Scientist: The target is an AMED_5909 family protein from Actinokineospora: MTKQRTTKLPALAVGTGKDEIATLAQAHDALTRVRPSSGASAAQWEAFHRLAAQVYEAVSDVDRGHHHEARGYWAVRERRRAEHIAATGEVPSSSWEASW

The starting antibody Fv, numbered sequentially along each chain, is: VH: QVQLVQSGSEVKKPGASVKVSCKASGYTFDDHGMSWVRQAPGQGLEWMGWILPVISNTKYGNNLQGRVTVTTDTSTATAYMEVRSLTSDDTAVYYCARLTIKLSGISLDVWGQGTLVTVSS VL: DVVMTQSPLSLPVTLGQPASISCRSSQSLVSSSGNTYLNWFQQRPGQSPRRLIYKVSNRDSGVPDRFSGSGSGTTFTLKISRVEAEDVGIYYCMQEVGSRYTFGQGTKVEIK

Co-folded model of the target and the binder:
Amino acid sequence: MTKQRTTKLPALAVGTGKDEIATLAQAHDALTRVRPSSGASAAQWEAFHRLAAQVYEAVSDVDRGHHHEARGYWAVRERRRAEHIAATGEVPSSSWEASW
Amino acid sequence: QVQLVQSGSEVKKPGASVKVSCKASGYTFDDHGMSWVRQAPGQGLEWMGWILPVISNTKYGNNLQGRVTVTTDTSTATAYMEVRSLTSDDTAVYYCARLTIKLSGISLDVWGQGTLVTVSS
Amino acid sequence: DVVMTQSPLSLPVTLGQPASISCRSSQSLVSSSGNTYLNWFQQRPGQSPRRLIYKVSNRDSGVPDRFSGSGSGTTFTLKISRVEAEDVGIYYCMQEVGSRYTFGQGTKVEIK
Repeated sequence: MTKQRTTKLPALAVGTGKDEIATLAQAHDALTRVRPSSGASAAQWEAFHRLAAQVYEAVSDVDRGHHHEARGYWAVRERRRAEHIAATGEVPSSSWEASW
Repeated sequence: QVQLVQSGSEVKKPGASVKVSCKASGYTFDDHGMSWVRQAPGQGLEWMGWILPVISNTKYGNNLQGRVTVTTDTSTATAYMEVRSLTSDDTAVYYCARLTIKLSGISLDVWGQGTLVTVSS
Repeated sequence: DVVMTQSPLSLPVTLGQPASISCRSSQSLVSSSGNTYLNWFQQRPGQSPRRLIYKVSNRDSGVPDRFSGSGSGTTFTLKISRVEAEDVGIYYCMQEVGSRYTFGQGTKVEIK
């Protein structure tokens, strides 16, 4: 049985296929390209951070050398940013910067 | 079979608006973004904007800021692009193209047939 | 805003001969991850554009090996080693480093 997996996320392809995002570094780069503009709404920023958490979770399953960093740090961090925005309606300044 | 079918050609007067539709079929609409590109007669390609439907994230080309709106309707698997305050410089063929972020970068792998918008007095 | 400048804008070529198209960007196309996001697109007469080359030098699936890309930083080249009749069309460089992408003006390749 092949272990080839593709995780379909909104507009991103994460997995072990030839043209799929497969490493933590590649995930950072892809997310930078879909990051909202600075004037985007709180809802758009919340949705972006939830997408980012899903991307890091998916990458943690294929980038074995960075599993704990992707799942334990990056996915958690992004989820918490989304939850903060959902709870407060405010977008923290850290969302505006690509801090990789 | 993946397909993007655009609305028909339009003739508009300066100052009017135009809204072009792009109906997708053959794939899960929310799994991909949509990009819009135009080509004026005898001119090159100009990127207008893109949208990622699920997160409603949009980006627009610099020369078109403020006049262009892209939207989607997931229930009908349709993307829309509207240009307001048309001038004769907006006469072009307008294309939608399916967008995916891959390792190779932005993939525009399926294109609509194009919609001619003519702006004349 | 990143401006992409192509030269020449018109390129008449003889069948079987090489062709070379240059593209220059107003700023570096190297991302924070070290990738250089410069692509080449082909638009044959009456057809939609198709990607030929991504990340400077990588051929997309189904692209003949007579097409090659090179360059770095701000200066890039697309070469066709032996032009064939089906290579007639307009070629565009395109950058996608940031959240906005831009095309060059296009180079019309035609058989003389």

Colleague: All structures and binding outcomes here are computed predictions rather than measurements.

Scientist: What do VH V54L, L103Y and S104I do together? Val54 rests on target Pro10, Leu103 lies against target Asp19, Glu20 and Gln26, and both Leu103 and Ser104 hydrogen-bond to Asp19.

Colleague: Predicted binding is essentially unchanged. Leu54 keeps Pro10, Tyr103 meets Glu20, and Ile104 contacts Asp19 and Gln26. The original hydrogen bonds go, as do those from VH Ile101 to the target backbone, but VL Tyr54 and Lys55 now bond to Asp19, perhaps compensating.

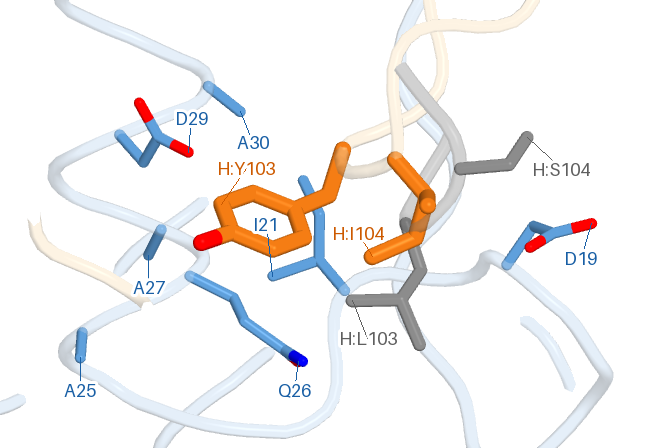
VH L103Y and S104I near target Asp19 and Gln26, with old side chains gray, new ones orange and target residues blue. These views use one predicted model apiece and draw its polar contacts as dashes; some don't hold up in repeat predictions, and the text doesn't count them.

Scientist: And VH S104T alone, at the serine that bonds to target Asp19?

Colleague: Predicted affinity decreases, so the starting design stays. Threonine touches Asp19 without either of serine's hydrogen bonds. Its extra methyl may spoil the geometry, and this time VL supplies no replacement bonds.

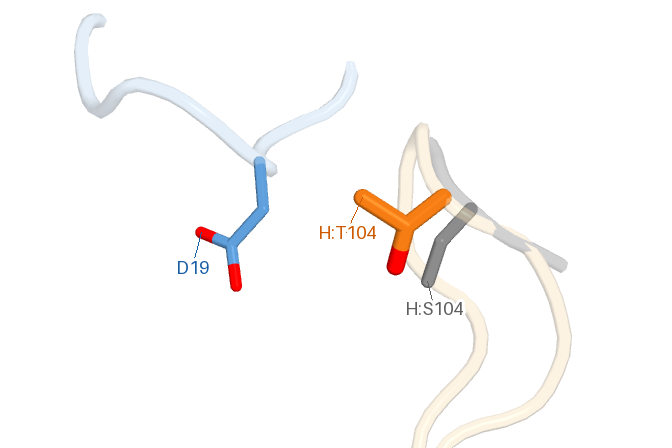
VH S104T beside target Asp19.

Scientist: VL Asn35 only grazes target Asp29. What about N35D?

Colleague: The prediction hardly moves. Asp35 makes no stable target contact, and VL Ser33 stops packing against Asp29. The asparagine probably contributes little at this stage.

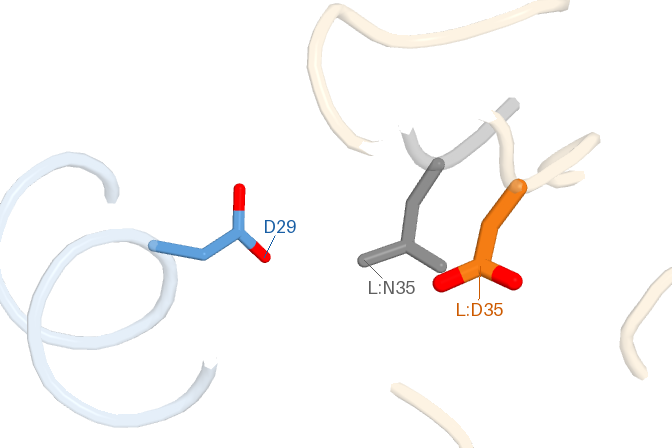
VL N35D near target Asp29.

Scientist: Take VH D31N, S104V and G105V. Asp31 touches target Lys8 and pairs backbones with Ala11, Ser104 bonds to target Asp19, and Gly105 brushes target Arg33.

Colleague: Predicted binding stays about level. Asn31 rests on Pro10, while the valines make little or no contact. VL Tyr54 and Lys55 again take up Asp19, which may offset losing the serine's bonds.

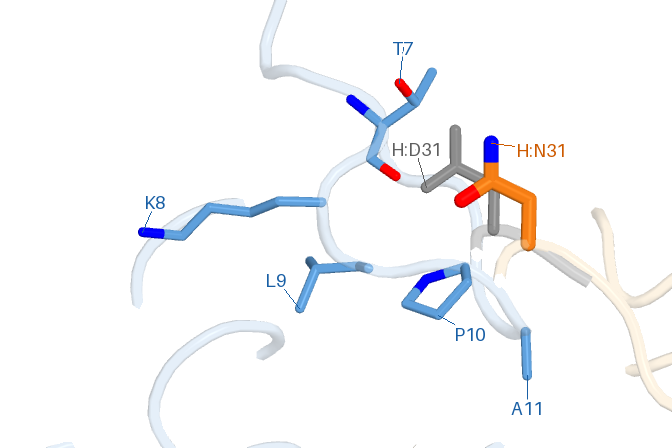
VH D31N beside the target stretch from Thr7 to Ala11.

Scientist: What happens with VH H32Y, where histidine just reaches target Ala11?

Colleague: There is no real change in predicted affinity. Tyrosine hydrogen-bonds to target Lys8, but such a bond may gain little over bonding with water.

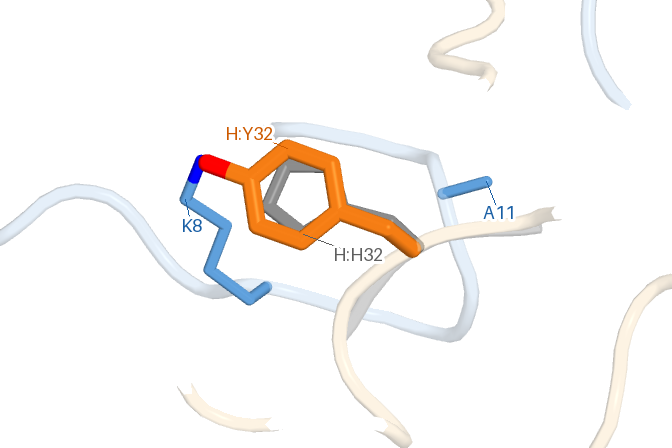
VH H32Y with target Lys8 and Ala11.

Scientist: VH Ile55 sits against Ala47 and Leu51 on a target helix. How does I55P fare?

Colleague: It is a better predicted binder and becomes the best design so far. Proline touches that helix only lightly, but its neighbors rearrange. VH Thr58 gains a hydrogen bond to target Gln44 and VH Lys59 one to the target Arg33 backbone, while VH Ser56 and Asn57 lose theirs to target Gln44 and Val34. Proline's rigid ring may favor a more suitable CDR-H2 shape.

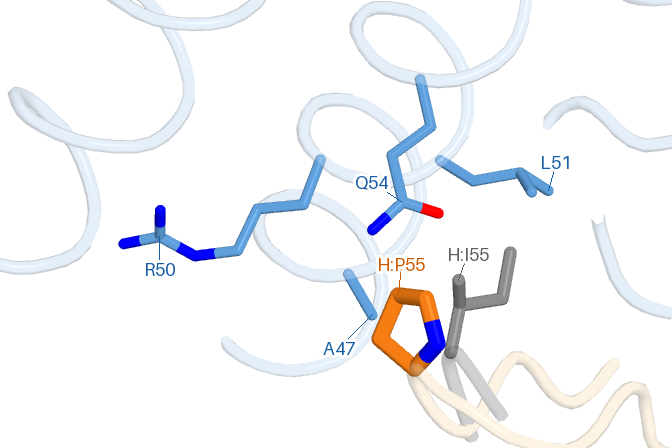
VH I55P near target Ala47, Arg50, Leu51 and Gln54, with the old binder laid onto the new pose.

Scientist: With Pro55 in place, consider VH W50M and N57L plus VL R100T. Trp50 contacts target Val34, Asn57 touches target Ala47 and bonds to the Phe48 backbone, and Arg100 bonds to target Ser37.

Colleague: Predicted affinity increases, and all three are carried forward. Met50 keeps Val34, Leu57 nestles against target Gln44, Ala47 and Phe48, and Thr100 has no lasting contact. Leucine plausibly suits this largely nonpolar helix face, though the mutations' effects can't be separated.

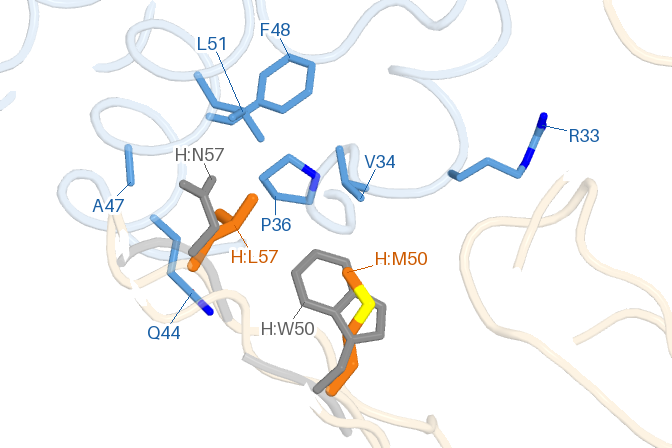
VH N57L and W50M with target Val34, Gln44, Ala47 and Phe48.

Scientist: VH Lys102 leans on target Asp19. What does K102P do?

Colleague: This mutant is predicted to bind much worse. The pose shifts, with proline meeting target Ala30 and Arg33, and VH Ile101 loses Ala30 along with its backbone bonds to target Ala11 and Ala13. Proline probably bends CDR-H3 out of register, and it also removes a positive charge beside Asp19.

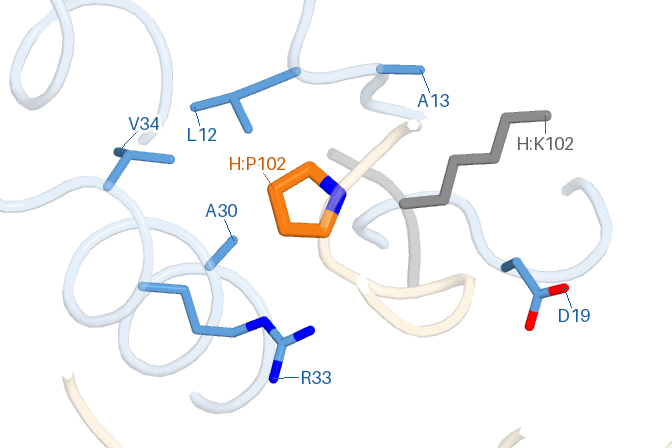
VH K102P among target Ala13, Asp19, Ala30 and Arg33.

Scientist: How about VH L99I and T100I? Both original residues skim target Ala11, and Thr100 also skims Ala13.

Colleague: Predicted binding is about the same, so neither is kept. Ile99 stays marginal, while Ile100 lies against target Ala11, Leu12 and Ala13. The contacts don't explain why that extra packing brings no gain.

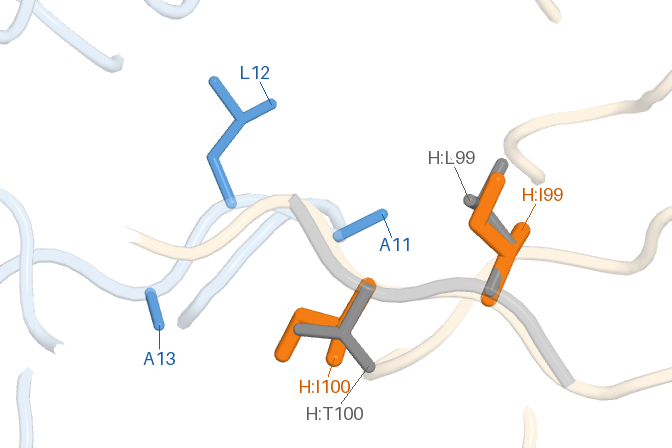
VH T100I and L99I beside target Ala11, Leu12 and Ala13.

Scientist: Now VH D31F and K59I. Asp31 pairs backbones with target Ala11, while Lys59 touches target Arg35 and bonds to the backbones of Arg33 and Arg35.

Colleague: The pair is expected to help, giving a new best design so far. Phe31 retains the backbone bond and rests on target Lys8, and Ile59 meets target Val34. VL Val97 and Ser99 gain contacts with Arg33, although VL Glu96 loses its salt bridge to it. Added nonpolar packing could explain the gain, but neither mutation can be credited alone.

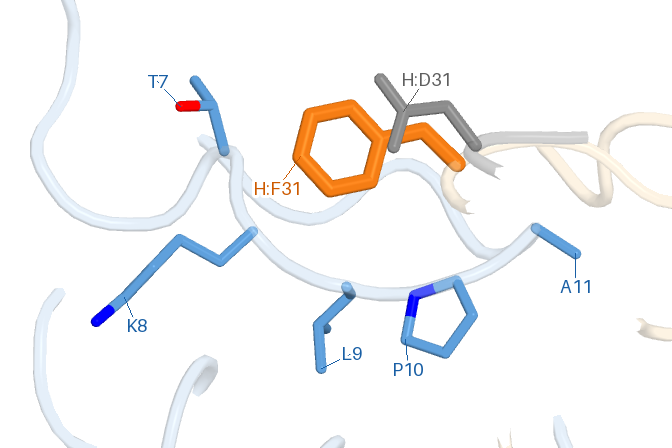
VH D31F beside target Lys8, Pro10 and Ala11.

Scientist: What of VH I101F and K102G? Ile101 bonds to the backbones of target Ala11 and Ala13 and fits among Leu12, Ala30, Arg33 and Val34. Lys102 contacts target Asp19.

Colleague: Predicted binding is greatly reduced. Phe101 loses the Ala13 bond and the packing on Leu12 and Ala30, and Gly102 scarcely reaches Asp19. The ring may be too bulky for that space, or glycine may loosen the loop. Lysine's loss, shared with K102P, could matter too.

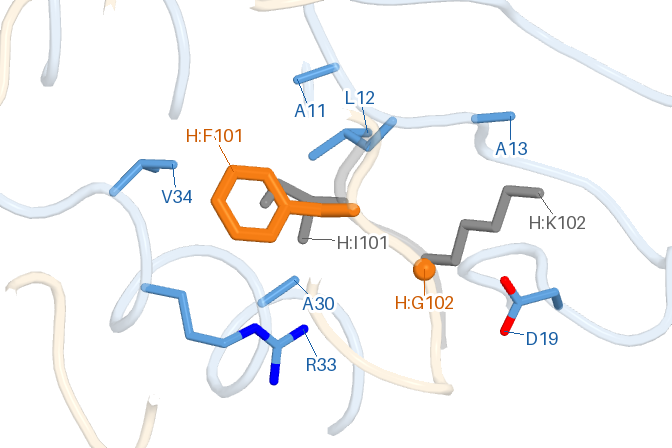
VH I101F and K102G with target Leu12, Asp19, Ala30 and Val34.

Scientist: And VL G98N with Y101F? Gly98 brushes target Thr32 and Arg33, and Tyr101 bonds to the Arg33 backbone.

Colleague: They leave predicted affinity roughly where it is. Asn98 remains peripheral and Phe101 trades the bond for packing on Arg33, suggesting that this hydroxyl is dispensable here.

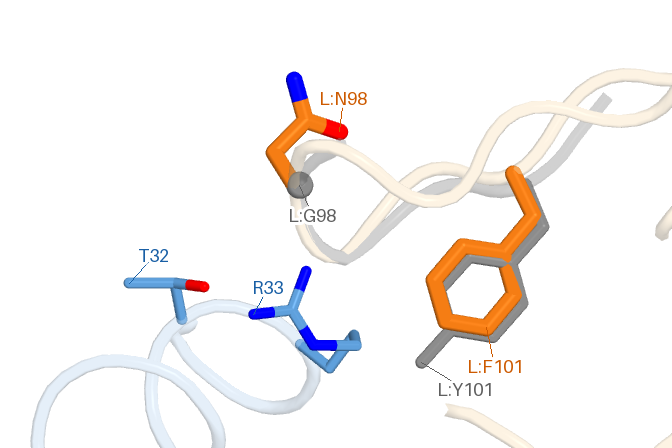
VL G98N and Y101F near target Thr32 and Arg33.

Scientist: Suppose VL Y101F comes with VL Y37F and S99F. Besides Tyr101's bond to target Arg33, Tyr37 touches and bonds to target Asp29 and Arg33, and Ser99 touches Arg33 and Val34 and bonds to the Arg35 backbone.

Colleague: That is a poorer predicted binder. Phe37 keeps its packing but no hydrogen bonds, Phe99 and Phe101 make only glancing contact, and VL Asn35 loses a bond to Asp29. Since Y101F is tolerated in the previous mutant, the cause may be the other two mutations or the combined loss of hydroxyls.

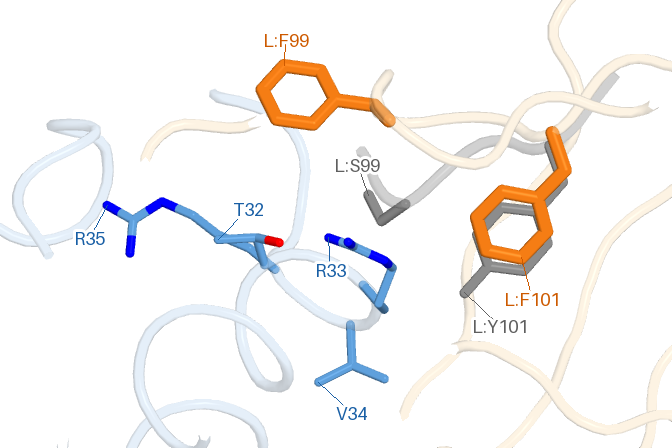
VL S99F and Y101F near target Arg33, Val34 and Arg35.

Scientist: What about VH I59Q with VL S33Q and Y37W? Ile59 contacts target Val34, Ser33 bonds to target Asp29, and Tyr37 bonds to both Asp29 and Arg33.

Colleague: Predicted binding is effectively unchanged. Gln59 bonds to the target Arg35 backbone, Gln33 lies along target Ala25, His28 and Asp29, and Trp37 keeps the packing and the Asp29 bond. VL Glu96 regains its salt bridge with Arg33, so gains and losses may cancel.

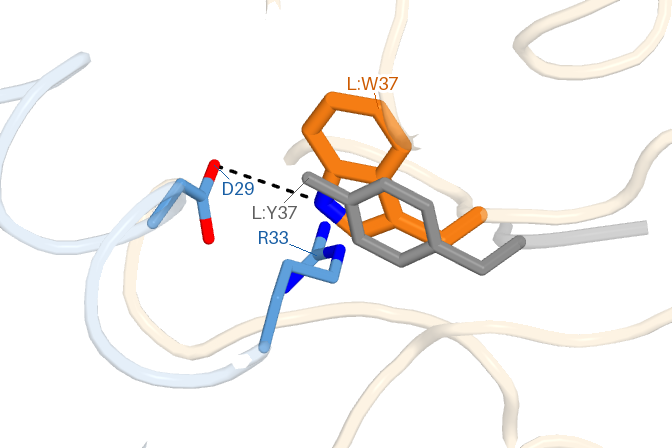
VL Y37W with target Asp29 and Arg33.

Scientist: Consider VH S104P with VL S31L and Y37E. Ser104 bonds to target Asp19, Ser31 now only grazes target Asp29, and Tyr37 holds Asp29 and Arg33.

Colleague: Predicted affinity decreases sharply. Pro104 forfeits both Asp19 bonds, having neither a hydroxyl nor a backbone NH. Leu31 touches Asp29, and Glu37 forms a salt bridge with Arg33, but the aromatic packing is gone and a negative charge now sits near Asp29. Any of these changes could contribute.

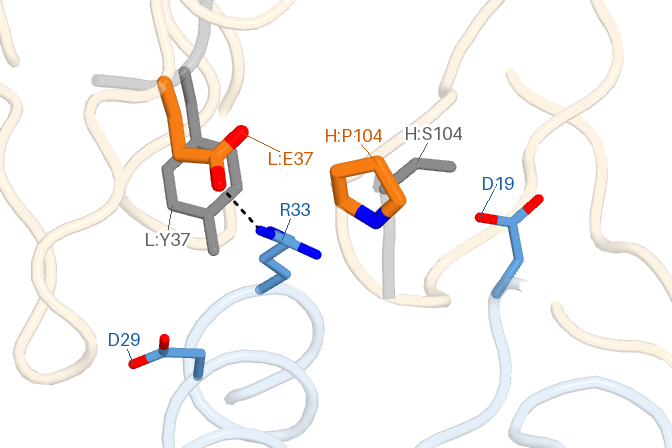
VL Y37E and VH S104P with target Asp19, Asp29 and Arg33.

Scientist: And VL Y37W with E96D? Tyr37 packs against and bonds to target Asp29 and Arg33, while Glu96 touches Arg33 and bonds to it through its own backbone.

Colleague: The mutant is predicted to bind about equally well. Trp37 packs on both residues without hydrogen bonds, and Asp96 retains the backbone bond. The larger ring may make up for the missing bonds.

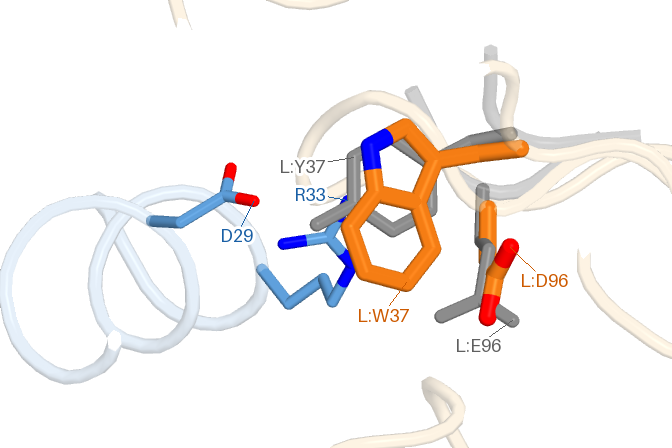
VL Y37W and E96D beside target Asp29 and Arg33.

Scientist: Which design is best overall?

Colleague: The one carrying VH D31F, W50M, I55P, N57L and K59I with VL R100T. It is predicted to bind far better than the start, with a confidently modelled interface: VH: QVQLVQSGSEVKKPGASVKVSCKASGYTFDFHGMSWVRQAPGQGLEWMGMILPVPSLTIYGNNLQGRVTVTTDTSTATAYMEVRSLTSDDTAVYYCARLTIKLSGISLDVWGQGTLVTVSS VL: DVVMTQSPLSLPVTLGQPASISCRSSQSLVSSSGNTYLNWFQQRPGQSPRRLIYKVSNRDSGVPDRFSGSGSGTTFTLKISRVEAEDVGIYYCMQEVGSTYTFGQGTKVEIK

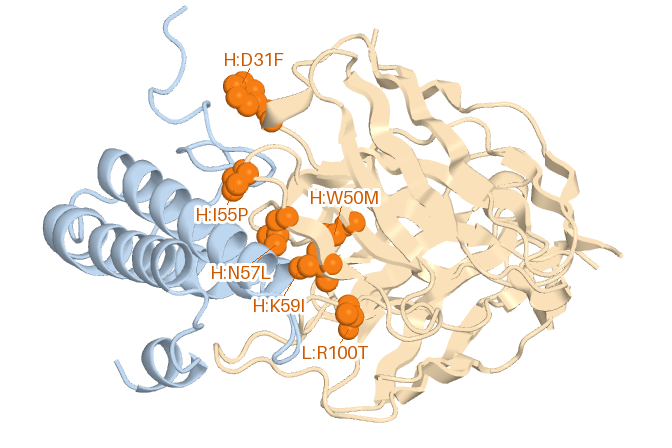
The final complex, target pale blue and binder pale orange, with side chains that differ from the start as orange spheres.

Scientist: So what does this target want from a binder?

Colleague: The predictions favor keeping the CDR-H3 core: VH Ile101 pairing with the target backbone at Ala11 and Ala13 while packing among Leu12, Ala30 and Val34, and VH Lys102, Leu103 and Ser104 holding target Asp19. In CDR-H2 they favor proline at 55 and, judged only in combination, nonpolar residues at 50, 57 and 59 against target Val34 and the Ala47 helix face. VH Phe31 beside target Lys8 likewise belongs to a favorable pair.

Target Asp29 and Arg33 seem to suit tyrosine or tryptophan at VL 37, with hydrogen-bonding neighbors such as VL Ser99. The predictions argue against proline at VH 102, threonine at VH 104, and stripping several VL hydroxyls at once. Phenylalanine at VH 101, glycine at VH 102, proline at VH 104 and glutamate at VL 37 are also suspect, though each appears only alongside other mutations.